Shaping a minibinder against an MTH1187 family thiamine-binding protein

Target, from Nitrososphaerota (possibly one domain of the protein): MITAEISLVHVGSRSGTSMSKEIAIAFDAISGIKDLRATLTPLGTQIQSNSMVDILNAINIAHEAVKSSGIKRIISIVHIDERLDKEQNLDQKVDSVINKLK

Starting binder, 65 residues: GVVVERDDNVIRARDGNVYYAVRLDDDGSFAIELEMDDDEGEASQAEVIERIRDAMEALRARRAQ

Predicted starting complex, target first:
């Protein structure tokens, strides 16, 4: 199981600092990928898949979708965690942190 | 031109309007920064993704030694 987070940190030369439209465009495009789970977050998209190729392809699809909306410059940060034991998905990662907040 | 820099846990490169940095963290996860300021071709974008994959494999193989 591979989990990842794709965060858009800069797009184009838009006035203002809001990227919510571009985050939505990227999420929508990633959500169309079969055999990949996508979850919207405040700063981007979390994804999980059994295939590293699909994770990396999701990066490409996200950048292309935002570029196709008219944005010329995109900077993203991607964090990728590959779990070899297959025991932990995105929900379980959050639960593990919540249990530490007691 | 293309500039590639290598440290023990990081591979980074700049090729014109494309920049990437791939870091392998101590817990085995990757952090990737990708900048694309290029209105040309999806082929250029796909090529960068393959280079990122190659960088990830190289870093993991080095750590495994």
């Amino acid at each position: 199981m591979i989990t990842a987070e794709i965060s858009l940190v800069h797009v184009g030369s838009r006035s203002g600092t809001s990227m919510s439209k571009e985050i939505a465009i990227a999420f929508d495009a990633i959500s169309g990928i079969k055999d990949l789970r996508a979850t919207l977050t405040p700063l981007g998209t979390q994804i999980q898949s059994n295939s590293m190729v699909d994770i990396l392809n999701a990066i490409n699809i996200a950048h292309e979708a935002v570029k196709s909306s008219g944005i010329k410059r995109i900077i993203s940060i991607v964090h990728i965690d590959e779990r070899l034991d297959k025991e932990q998905n995105l929900d379980q990662k959050v639960d593990s942190v919540i249990n530490k907040l007691k | 031109g293309v500039v590639v820099e290598r440290d023990d846990n990081v591979i980074r490169a700049r090729d014109g309007n494309v920049y990437y940095a791939v870091r392998l963290d101590d817990d085995g996860s990757f952090a990737i920064e990708l900048e694309m300021d290029d209105d040309e071709g999806e082929a250029s974008q796909a090529e960068v993704i393959e280079r990122i994959r190659d960088a990830m494999e190289a870093l993991r193989a080095r750590r495994a030694q």

The site comprised an exposed target strand, R73 to E82, the preceding loop residue K72, and a helix face running from M52 to K67. The binder's fourth strand paired with the target strand through backbone hydrogen bonds from F30, I32, L34 and M36, while its helix lay against the target's helix. All structures and binding effects here are model predictions, not experimental findings. Each step made substitutions in the best binder so far, the incumbent, and was compared with it.

Step 1. In F30→M/R53→Y, binder strand residue F30 had shared a backbone hydrogen bond with target I80, and helix residue R53 had rested on target L56. The variant seemed, by prediction, to bind less strongly than the incumbent. M30 kept the bond and Y53 touched both M52 and L56, so the contacts did not explain the loss.

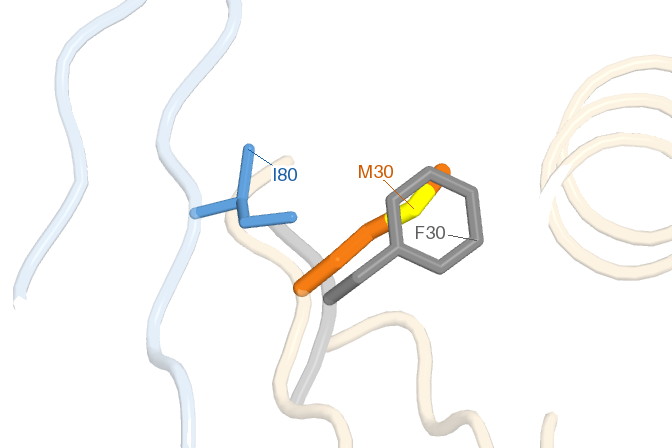
F30→M beside target I80, with the old side chain gray, the new one orange and target residues blue. In every panel, a dashed line is a polar contact in that particular model; the discussion ignores those that don't recur across predictions.

Step 2. R53→P/M56→E altered two binder helix residues that had touched target L56, with M56 also reaching M52 and I80. The prediction: a far worse binder. The variant could not be placed reliably. Proline disrupts helices and glutamate is costly to bury among hydrophobic residues, so either might have been responsible.

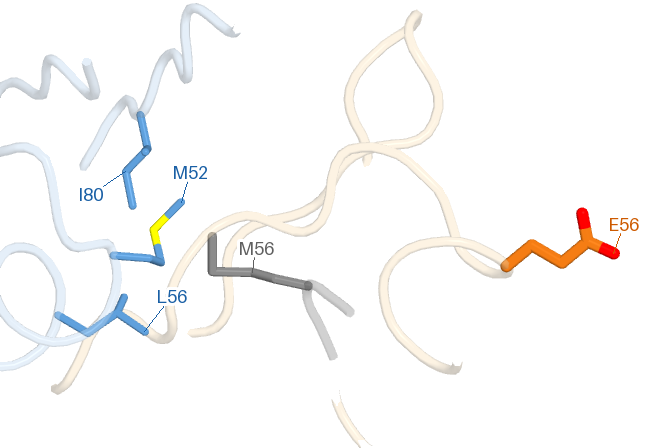
M56→E near target M52, L56 and I80, with the variant laid onto the earlier pose.

Step 3. On the binder strand, S29 had hydrogen-bonded to target H79 and touched D81, while E35 had formed a salt bridge with R73 and touched I75. With S29→T/E35→D, predicted affinity rose, and the variant became the incumbent. T29 retained only D81, D35 kept both partners, and binder Q45 gained a hydrogen bond to target E64. Threonine's preference for strands or a shorter, less mobile acid may have helped, but neither was tested alone.

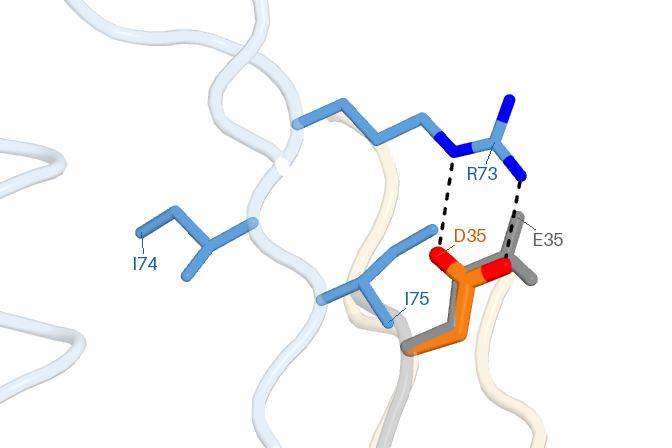
E35→D with target R73, I74 and I75.

Step 4. E40→Q/I49→F replaced a binder loop residue with no lasting target contact and a helix residue nestled against target L56, I59 and N60. Variant and incumbent were predicted to bind about equally, so the incumbent stayed. Q40 remained unengaged, F49 lost L56, and binder L34 lost target H63. The larger ring apparently fitted without adding anything.

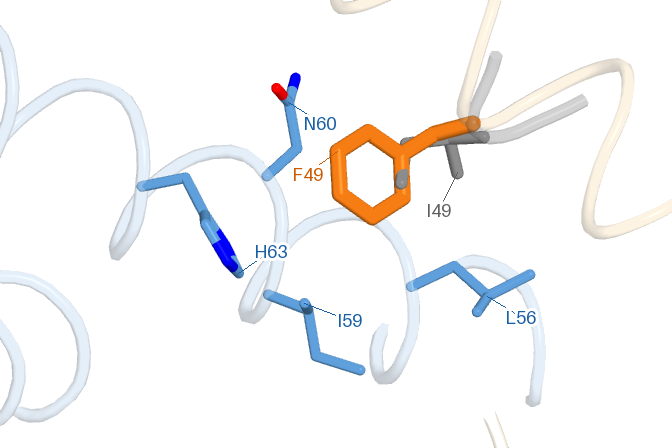
I49→F with target L56, I59, N60 and H63.

Step 5. D38→Y changed a binder loop residue that had held target K72 only through a backbone hydrogen bond. Binding was predicted to be better, and Y38 was carried forward. It kept that bond, lay against K67, K72 and I74, and hydrogen-bonded to H63. Tyrosine probably suited this spot because its ring could cover isoleucine and the lysines' hydrocarbon stems while its hydroxyl reached a polar partner.

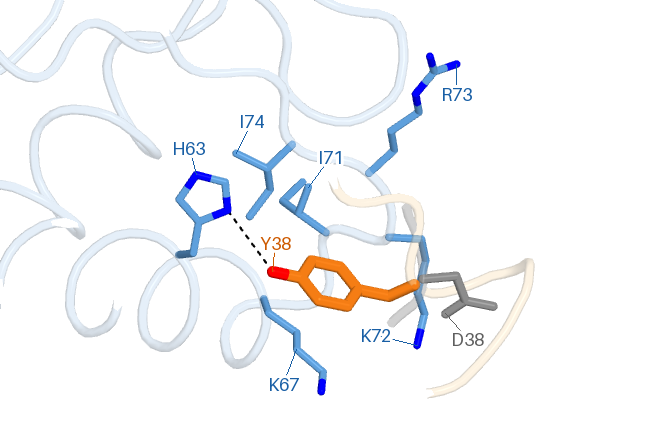
D38→Y among target H63, K67, I71, K72, R73 and I74.

Step 6. In E33→P/I49→V, binder strand residue E33 had lain against target I77, and I49 against L56, I59 and N60. The variant appeared in the model to bind far less strongly. No dependable pose emerged. Proline lacks an amide hydrogen and distorts strands, making it the likelier cause, though the smaller valine may have contributed.

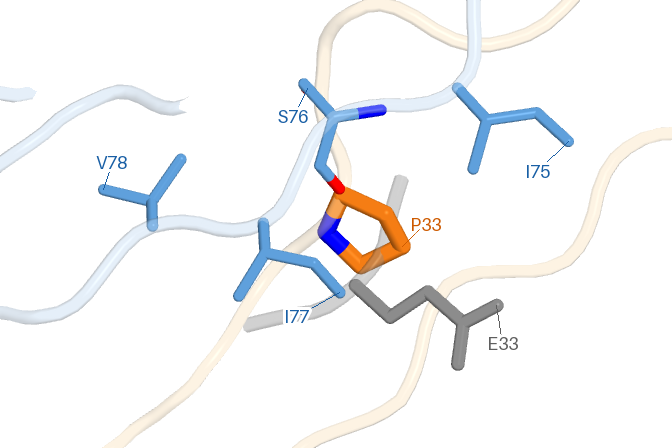
E33→P near target I75, S76, I77 and V78, with the variant laid onto the earlier pose.

Step 7. D39→P/R53→E involved binder loop residue D39, which had touched target K72 and bonded to its backbone, and R53, which had leaned on L56. The prediction: essentially no change in binding. P39 lost hold of K72, while E53 still met L56. Tolerance of reversed charge suggested that position 53 touched the target mainly through its hydrocarbon stem.

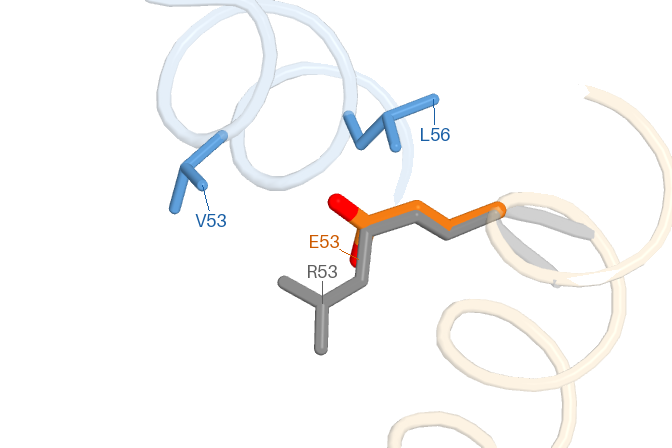
R53→E with target V53 and L56.

Step 8. In the binder helix, Q45 had touched target E64 and R60 had formed a salt bridge with E82. With Q45→N/R60→Y, predicted affinity held steady. N45 hydrogen-bonded to E64, Y60 only grazed E82, and binder I32 gained contact with target V78. Either the gains offset the lost bridge or the bridge was worth little.

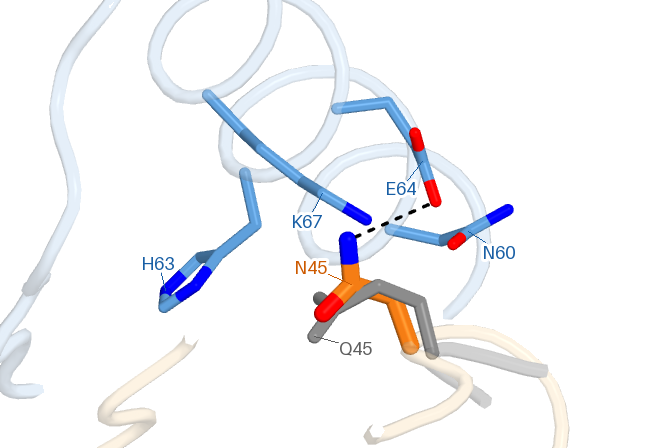
Q45→N with target N60, H63, E64 and K67, the old binder laid onto the new pose.

Step 9. Before M36→V/D39→S, binder M36 had touched target H63 and bonded to the I74 backbone, and D39 had engaged K72. Variant and incumbent came out alike in predicted binding. V36 kept the backbone bond but lost H63, S39 kept only a touch on K72, and binder Y38 lost its hydrogen bond to H63. Those lost contacts therefore looked dispensable.

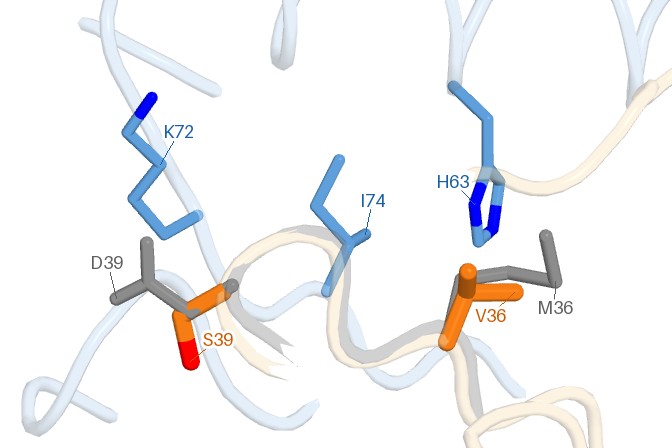
M36→V/D39→S with target H63, K72 and I74.

Step 10. I32→W changed a central binder strand residue whose backbone had paired with target V78. Binding was expected to be far poorer. W32 touched V78, but the backbone bond disappeared, the pose shifted, and binder M36 lost target H63. The bulky indole probably pushed the paired strands apart.

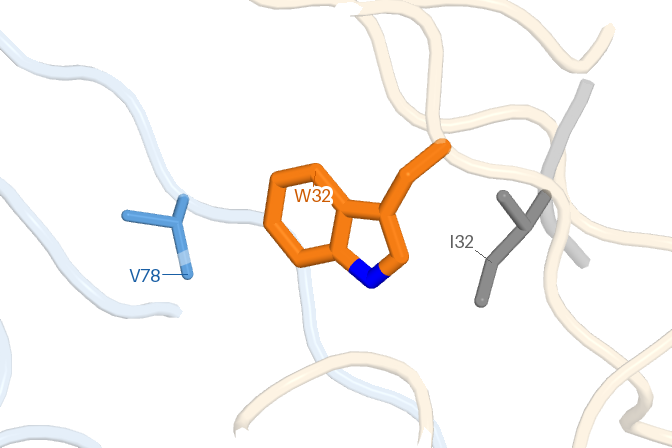
I32→W beside target V78, with the old binder laid onto the new pose.

Step 11. In Y38→Q/M56→V, binder Y38 had engaged target H63, K67, K72 and I74, and M56 had covered M52, L56 and I80. The variant seemed to bind less strongly in the model. Q38 kept only K67 and the K72 backbone bond, and V56 merely brushed M52. Both patches lost cover, which presumably outweighed a new salt bridge from binder D39 to K72.

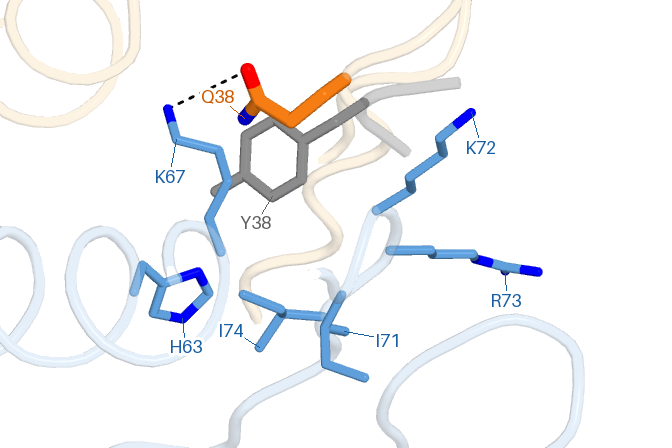
Y38→Q among target H63, K67, I71, K72, R73 and I74.

Step 12. M36→V/E42→L replaced binder M36, the neighbor of target H63 and I74, along with loop residue E42, which had grazed K67. The prediction: about the same binding. V36 again kept its backbone bond and gave up H63, and L42 found no lasting partner. Strand-favoring valine appeared to be an adequate replacement.

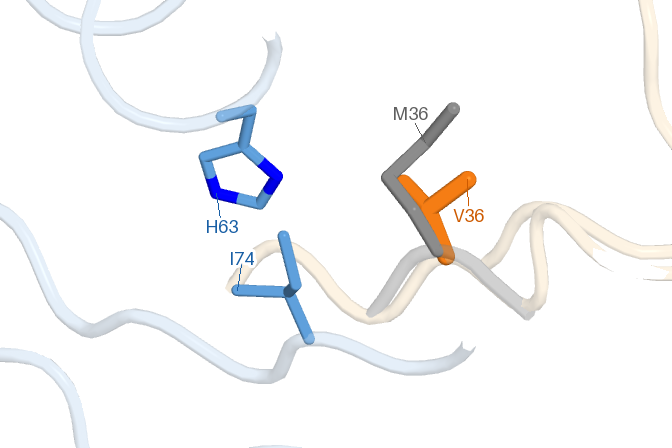
M36→V with target H63 and I74.

Step 13. Binder strand residue A31 had only skimmed target V78 and H79. With A31→D, computed affinity held steady. D31 hydrogen-bonded to H79, and binder T29 and F30 also picked up contacts with it. The cost of stripping water from aspartate may have cancelled these gains.

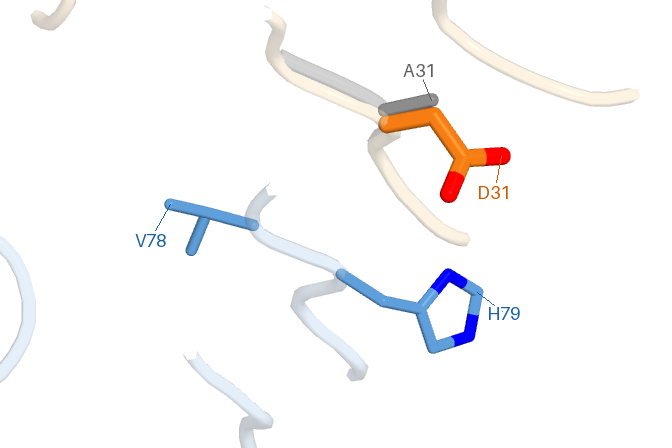
A31→D with target V78 and H79.

Step 14. M36→G/I49→Q removed the binder side chain beside target H63 and replaced the one against L56, I59 and N60. Of variant and incumbent, the variant was predicted to bind more weakly. G36 retained only its backbone bond, and binder D39 lost its touch on K72. Q49 left I59 and N60, touching L56 and N57 and hydrogen-bonding to the target V53 backbone. Glycine may have loosened the strand, or glutamine may have suited the hydrophobic patch poorly.

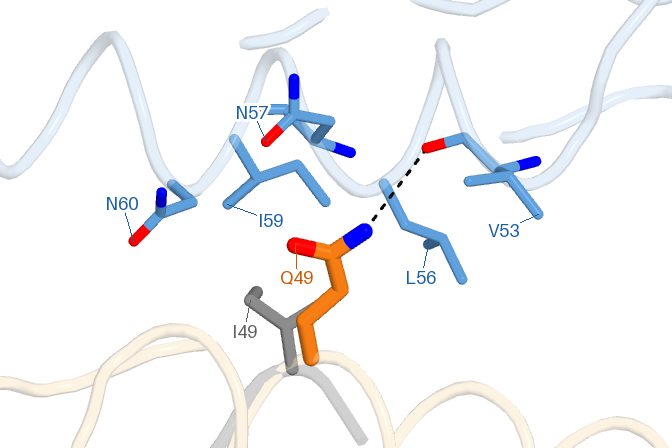
I49→Q with target V53, L56, N57, I59 and N60.

Step 15. In E33→L/Q45→T, binder E33 had rested against target I77 and Q45 against E64. Binding was predicted to be better, giving a new incumbent. L33 still met I77, now with a fully hydrophobic side chain. T45 touched N60, H63 and E64 and hydrogen-bonded to E64, while the backbone of binder A46 bonded to N60. Compact threonine may have let the helices settle together, although the credit could not be divided.

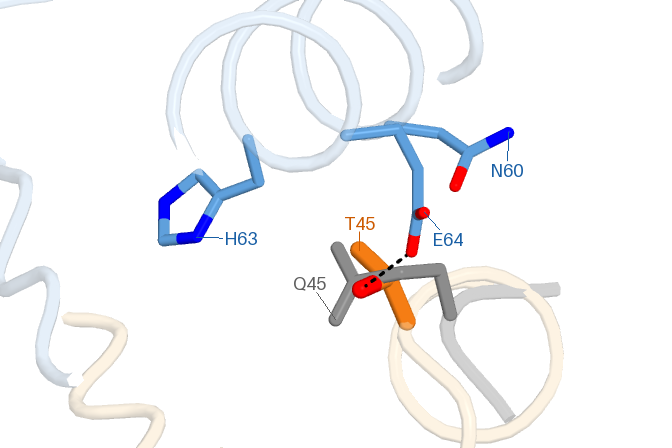
Q45→T with target N60, H63 and E64.

Step 16. D39→G removed a binder loop side chain that had touched target K72. The variant seemed, by prediction, to bind about as strongly as the incumbent and was not kept. G39 formed a backbone hydrogen bond with K72. As with proline and serine earlier, the acid appeared unnecessary.

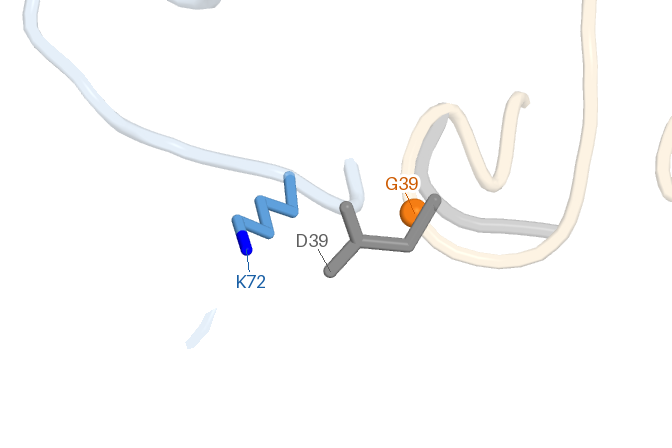
D39→G beside target K72.

Step 17. L34→H changed a binder strand residue that had touched target H63 and paired with the S76 backbone. The prediction: a worse binder. H34 kept both contacts, but binder M36, Y38 and T45 all lost theirs with H63. The polar ring probably disturbed the cluster around that histidine.

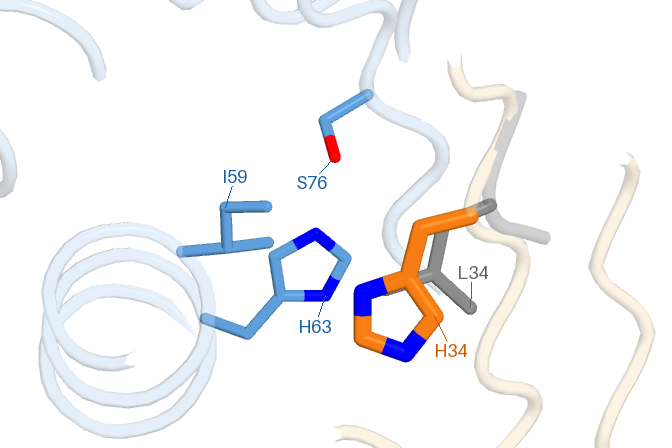
L34→H with target I59, H63 and S76.

The best design came from step 15 and carried S29→T/E33→L/E35→D/D38→Y/Q45→T. It was predicted to bind far better than the start, with a confidently modelled interface.

Final binder: GVVVERDDNVIRARDGNVYYAVRLDDDGTFAILLDMDYDEGEASTAEVIERIRDAMEALRARRAQ

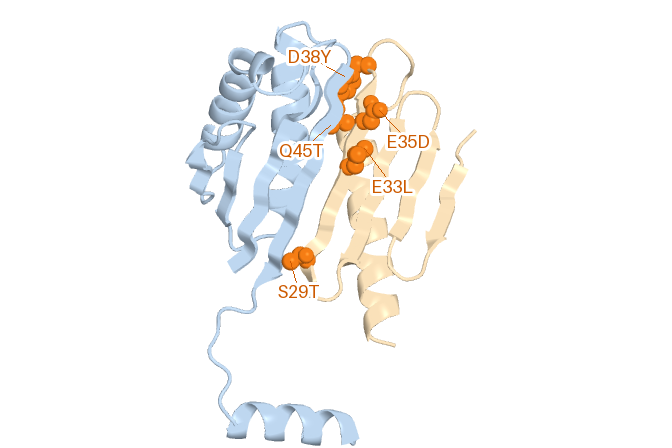
The final complex, with the target pale blue, the binder pale orange and side chains that differ from the start as orange spheres.

Against this target, the predictions favored an unbroken binder strand, with positions 30, 32, 34 and 36 paired to target I80, V78, S76 and I74. They preferred isoleucine to tryptophan at 32 and leucine to histidine at 34, and accepted methionine or valine at 36. The clearest single gain was tyrosine at 38, covering target K67, K72 and I74. Paired substitutions also supported threonine at 29, leucine at 33 against I77, aspartate at 35 facing R73, and threonine at 45 near N60, H63 and E64.

On the binder helix, the predictions favored hydrophobic residues at 49 and 56, over target M52, L56 and I59. Loop positions 39, 40 and 42 were permissive. They argued against proline in the binding strand or helix and bulk at 32 and, less certainly, against glycine at 36 and polar or shortened side chains over the hydrophobic patch.